User: The target is ribosomal RNA large subunit methyltransferase H from Gluconacetobacter diazotrophicus: MRLIAVGRMKDRVERDLFQRYAERLSPRLDLVEVAEGRGAPAEIKRREGQALLSALPDRAFAVALDEGGRAHDSLAFARVLERWLGLSRPVCFLVGGAEGLDGPVLARADDTLSLGPMTWPHMLIRGLLAEQLYRARAIASGHPYHRAGRPA

The starting design is a 70-residue minibinder: GAERERRRRDREDLRLLVPLLLRYARKAARKVAANPGARRIVEGGEFSVRQLRKFARFYKEMIAASEALD

Where does it sit?

Expert: Its two helices cover a site that combines the target's hydrophobic L17, M118, W120, L124 and Y145, basic R20, R24 and R135, and acidic D11, E14 and E131. All structures and outcomes here are computed, not measured.

User: Call the best design so far the reference, and let residues be the binder's unless marked as the target's. What does A38->D + F58->W do?

Expert: It is predicted to stabilize the complex and becomes the reference. On helix 2, W58 keeps phenylalanine's contacts with target R150 and P151, adds target R135 and G149, and hydrogen-bonds to the backbone of target R147. Loop position 38 has no steady contact either way, so the larger ring is the likelier cause, though this step doesn't isolate it.

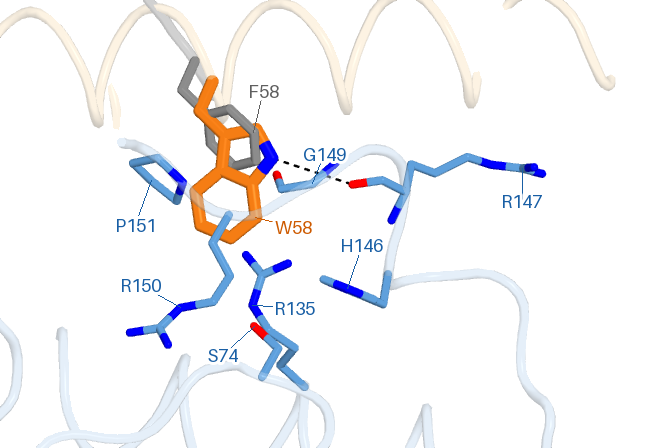
F58->W near target R135, R147, R150 and P151, with the old side chain gray, the new orange and target residues blue. Each close-up shows one of several predicted models, with close polar atoms joined by dashes; the text counts only contacts that most of the models share.

User: And L16->Q + Y59->H?

Expert: A large predicted loss, with no reliable placement of the binder. In the reference, L16 on helix 1 only grazes the target, while Y59 on helix 2 packs against and hydrogen-bonds to target E131. Either substitution could be responsible.

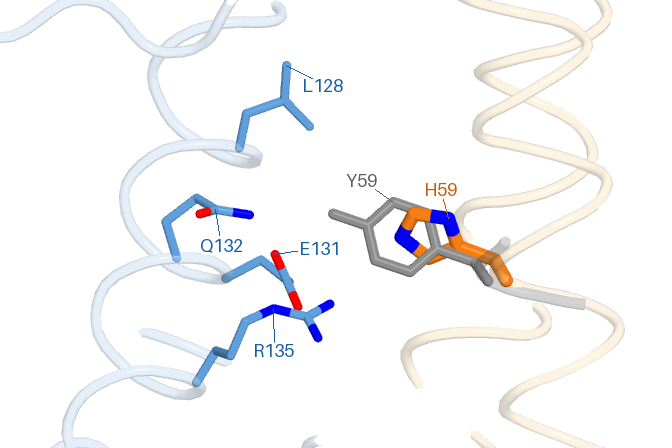
Y59->H overlaid on the earlier pose, near target L128, E131, Q132 and R135.

User: What about L14->E?

Expert: It is predicted to destabilize the complex greatly. L14, on helix 1, rests against target Y145. Glutamate keeps that contact and adds a hydrogen bond there and a salt bridge to target R135, but E3 and R6 lose hydrogen bonds. Partly burying a charge may cost more than the new bonds repay.

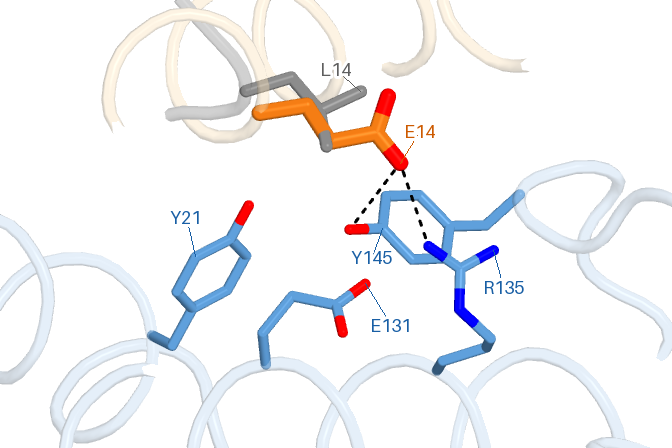
L14->E among target Y21, E131, R135 and Y145.

User: How does L16->W + Y24->L fare?

Expert: The predicted loss is large. W16 lies against target D16, L17 and R20. Further along helix 1, L24 still touches target L124 but gives up tyrosine's hydrogen bond to target E14 and its contact with target P121. E12 also loses its salt bridge, and the added packing apparently cannot compensate.

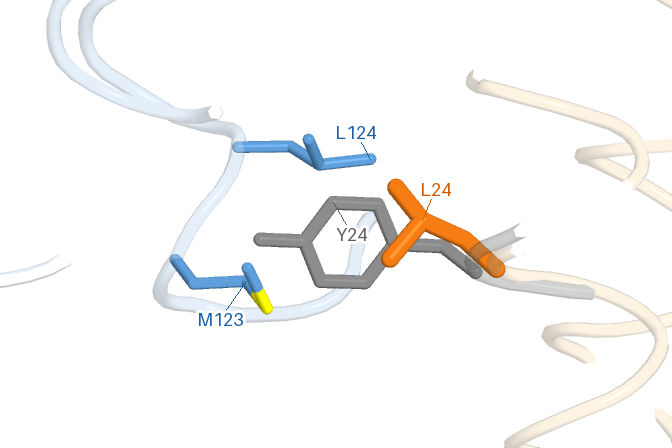
Y24->L near target M123 and L124, with the old binder overlaid on the new pose.

User: L17->I + Y24->D + K54->S?

Expert: This also gives a large predicted loss, and the pose is uncertain. In the reference, binder L17 meets target L17, and K54 meets target P151. Aspartate at 24 would put a negative charge near target E14, a plausible but unisolated cause.

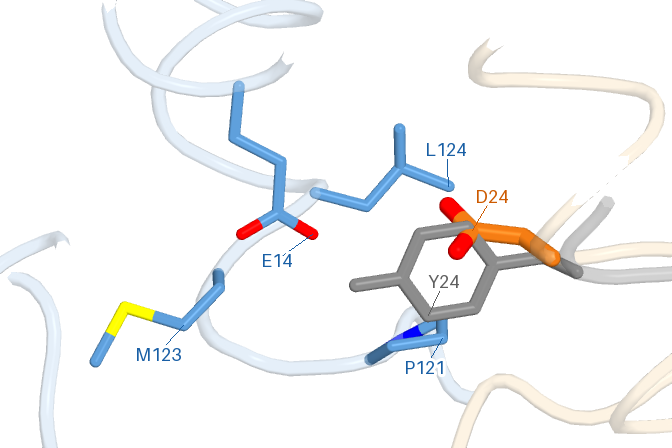
Y24->D overlaid on the earlier pose, near target E14, P121 and L124.

User: What happens with R23->H + Y24->I?

Expert: The pair is predicted to destabilize the complex sharply, leaving no dependable pose. R23 forms salt bridges with target D11 and E14. Mostly neutral histidine and hydroxyl-free isoleucine probably serve that acidic patch poorly.

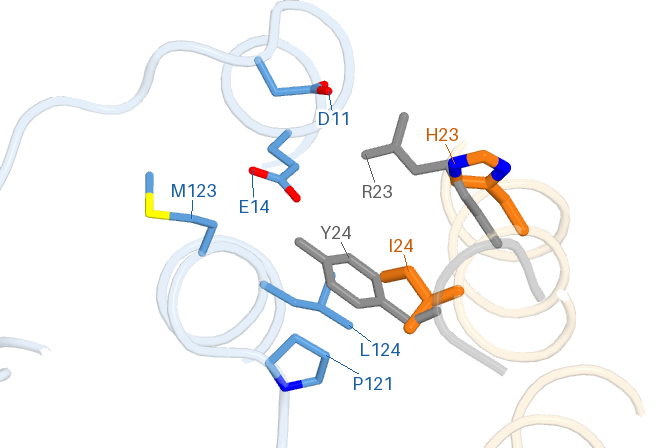
R23->H + Y24->I near target D11, E14, P121 and L124.

User: And M62->D?

Expert: A predicted gain, carried forward into the reference. On helix 2, methionine lies against target R135 and Y145, whereas aspartate forms a salt bridge with that arginine. Complementary charge seems to suit this spot better than hydrophobic bulk.

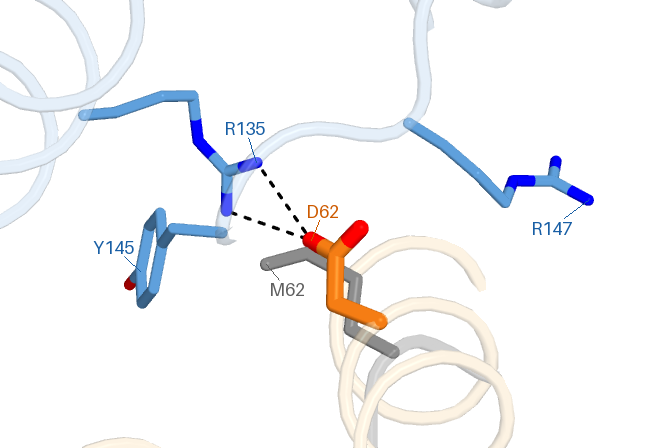
M62->D beside target R135, Y145 and R147.

User: What does D13->A + D62->L do?

Expert: It is predicted to destabilize the complex. On helix 1, A13 still touches target R20 and Y21 but cannot form aspartate's salt bridges to target R20 and R24. L62 trades the bridge to target R135 for contact with target R147. This step cannot apportion the cost.

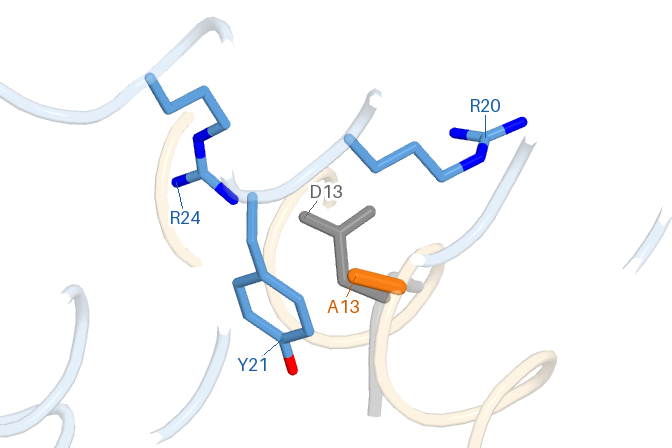
D13->A beside target R20, Y21 and R24.

User: Y59->E?

Expert: A large predicted loss. Tyrosine packs against target L128 and E131 and hydrogen-bonds to target E131 and Q132. Glutamate pairs with target R135 and R150 but sits near the negative target E131. Repulsion and lost ring packing probably outweigh the new bridges.

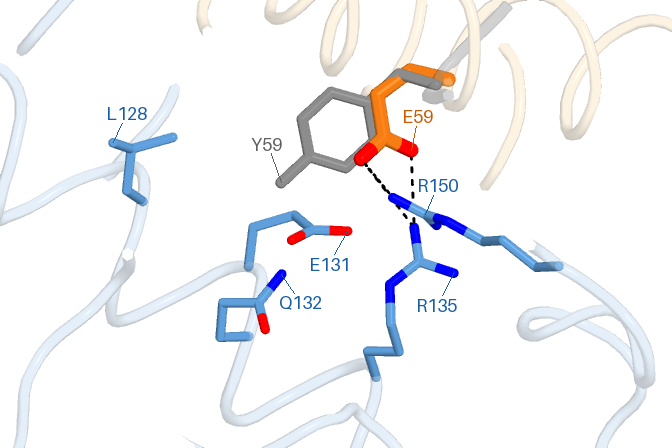
Y59->E among target L128, E131, R135 and R150.

User: How about R9->E + V49->I + F55->Y?

Expert: Predicted stability is about unchanged, so the reference stays. E9 on helix 1 forms a salt bridge with target R24, which arginine only grazes. Y55 on helix 2 keeps the ring contact with target W120 and hydrogen-bonds to the backbone of target L115. Position 49 makes no steady contact, and E3 loses a hydrogen bond. The contacts don't clearly explain the tie.

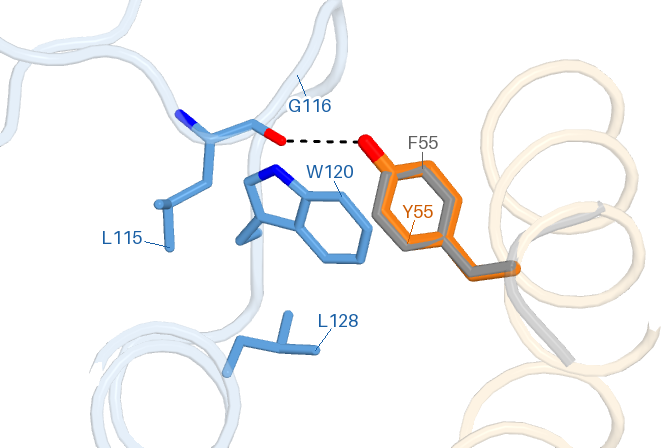
F55->Y near target L115, G116 and W120.

User: And E12->D + D13->W?

Expert: The predicted loss is large, and the binder cannot be placed with confidence. Both original residues pair with target R20, and D13 also with target R24. Shortening one acid and making the other bulky may break those pairs and crowd the site.

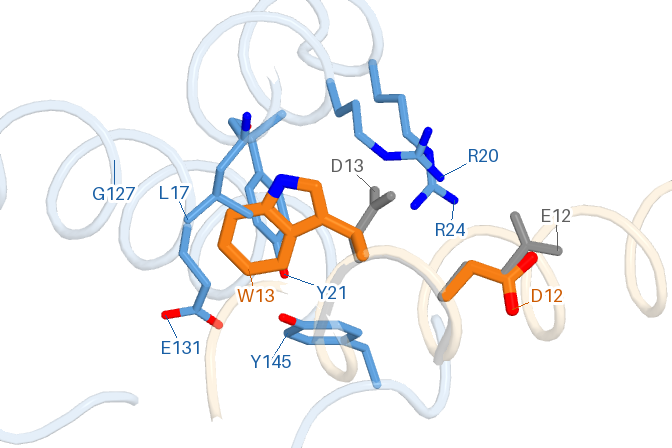
E12->D + D13->W overlaid on the earlier pose, near target R20, Y21 and R24.

User: What comes of R6->Q + L21->Q?

Expert: These helix 1 substitutions are predicted to destabilize the complex greatly. Q6 retains much of arginine's contact with target R24, Y134 and H143. Q21 hardly reaches target L124, where leucine packs, and L20 loses that contact too. This suggests the patch needs nonpolar partners.

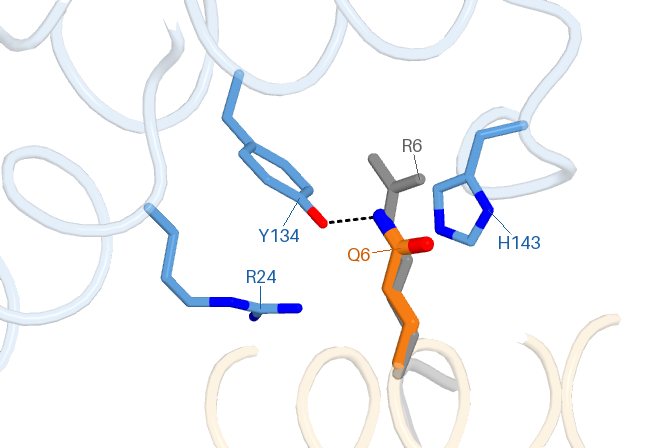
R6->Q beside target R24, Y134 and H143.

User: L16->N + F47->Y + L52->I?

Expert: A predicted loss. On helix 2, Y47 and I52 preserve the contacts with target P117, M118 and W120. N16 loses leucine's packing against target R20, and Y59 loses its bond to target Q132. No single cause is established.

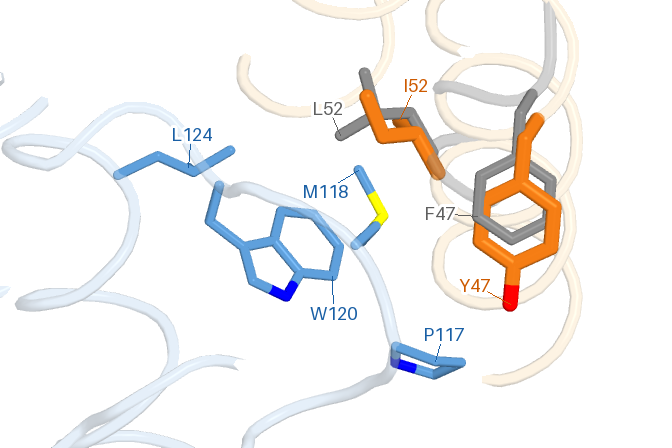
F47->Y + L52->I near target P117, M118 and W120.

User: What about L14->F + K54->W?

Expert: It brings a large predicted loss and no trustworthy pose. K54 only brushes target A152 in the reference, while L14 sits against target Y145, where a rigid ring may not fit. The tryptophan could also contribute.

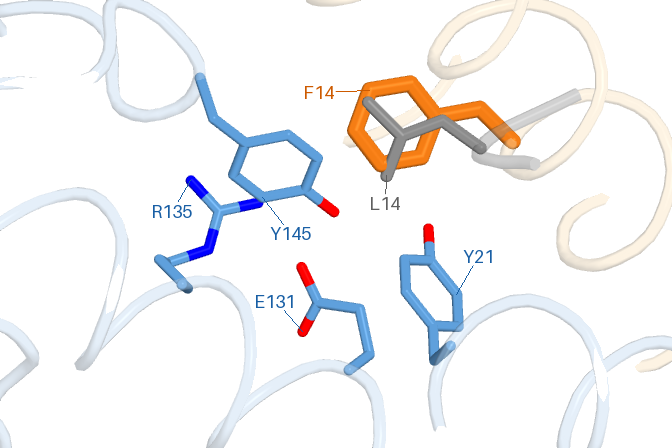
L14->F among target Y21, E131, R135 and Y145.

User: And Y59->H alone?

Expert: It is predicted to destabilize the complex. Histidine hydrogen-bonds to target R135 but abandons tyrosine's contacts with target L128, E131 and Q132. As with glutamate here, L21 also slips off target L124, so tyrosine's larger ring may help seat the binder.

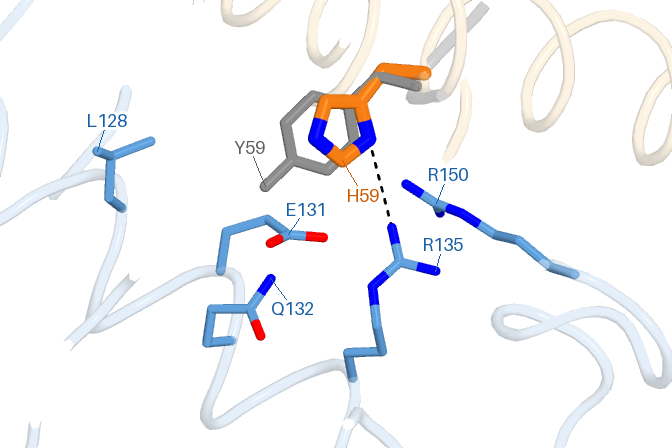
Y59->H among target L128, E131, Q132 and R135.

User: How does R9->E + D13->A + F55->Y fare?

Expert: This step is a predicted gain and becomes the reference. E9 pairs with target R24, and Y55 bonds to the backbone of target L115. A13 gives up its salt bridges but stays against target R20 and Y21, while L16 gains contact with target D16 and L17. Since E9 and Y55 give no gain alongside V49->I, alanine appears useful in this setting, perhaps allowing closer packing while E9 supplies the charge.

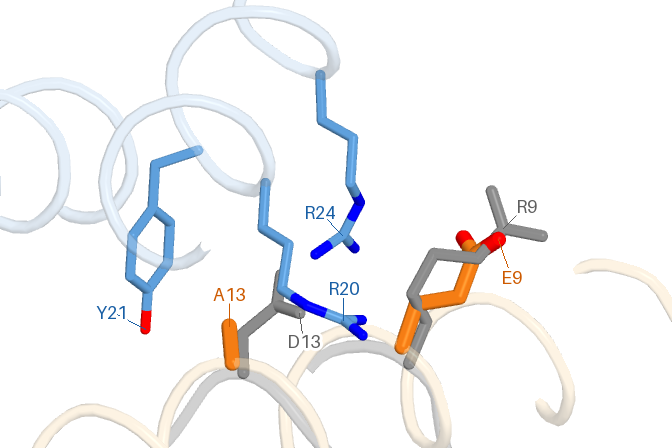
R9->E + D13->A beside target R20, Y21 and R24.

User: E9->R + D10->M?

Expert: Together they give a predicted loss. Both salt bridges to target R24 disappear, and R9 puts a positive charge beside it. M10 packs among nearby target tyrosines but lacks aspartate's hydrogen bonds to target Y134 and H143. Target R24 seems to need an acidic partner.

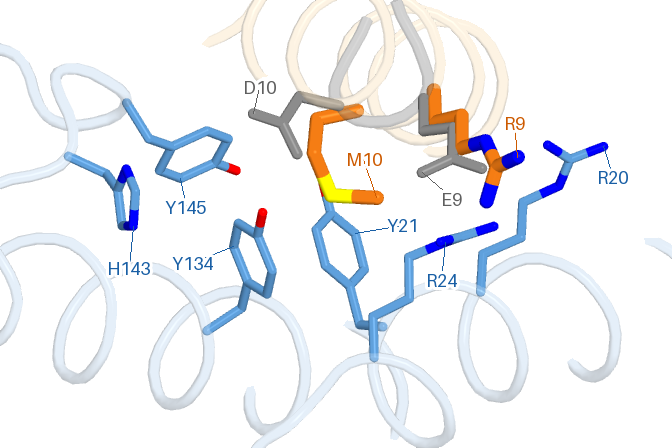
E9->R + D10->M near target R24, Y134, H143 and Y145.

User: What does R7->H + L21->V do?

Expert: It is predicted to destabilize the complex. Position 7 only skims target H143 either way. The shorter V21 no longer reaches target L124, the likelier cause, and Y59 loses its bond to target E131.

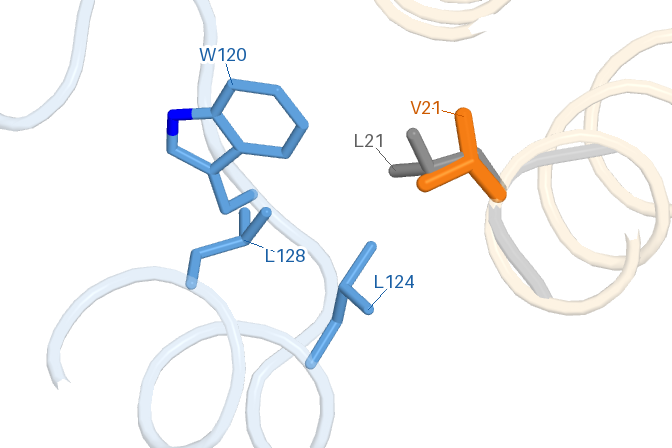
L21->V near target W120, L124 and L128.

User: And E61->K?

Expert: It is predicted to be roughly neutral, so the reference stays. This helix 2 position goes from no steady contact to brushing target R147, and is probably too peripheral for its charge to matter much.

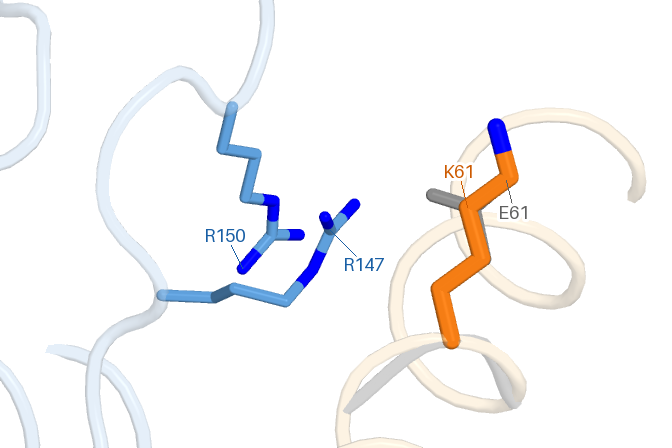
E61->K near target R147 and R150.

User: Which design is best overall?

Expert: The one carrying R9->E + D13->A + A38->D + F55->Y + F58->W + M62->D, a large predicted gain over the start with a confidently modelled interface: GAERERRREDREALRLLVPLLLRYARKAARKVAANPGDRRIVEGGEFSVRQLRKYARWYKEDIAASEALD

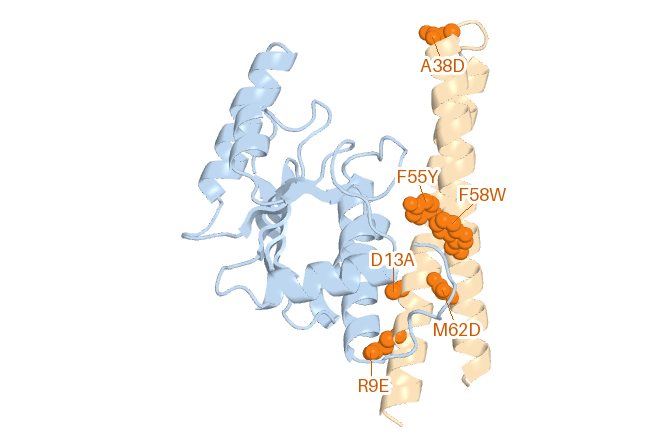
The final complex, with the target pale blue, the binder pale orange and side chains that differ from the start as orange spheres.

User: What does this target want from a binder?

Expert: On helix 1, the predictions favor acids at 9, 10 and 12 facing target R24 and R20, with a small alanine at 13 in that company. They favor leucines at 14, 16, 17, 20 and 21, notably against target Y145 and L124, and R23 and Y24 toward the acidic patch around target E14.

On helix 2, they favor hydrophobic F47 and L52 around target M118, tyrosine at 59 against target E131, and aspartate at 62 for target R135 and R150. Y55 and W58 supply rings against target W120 and P151, though like many of these choices they are assessed only in combinations.

The predictions argue against glutamate at 14 or 59, even with new salt bridges, and against histidine at 59. Less directly, they disfavor bulky rings at 13 or 14, a shorter or polar residue at 21, and replacing Y24.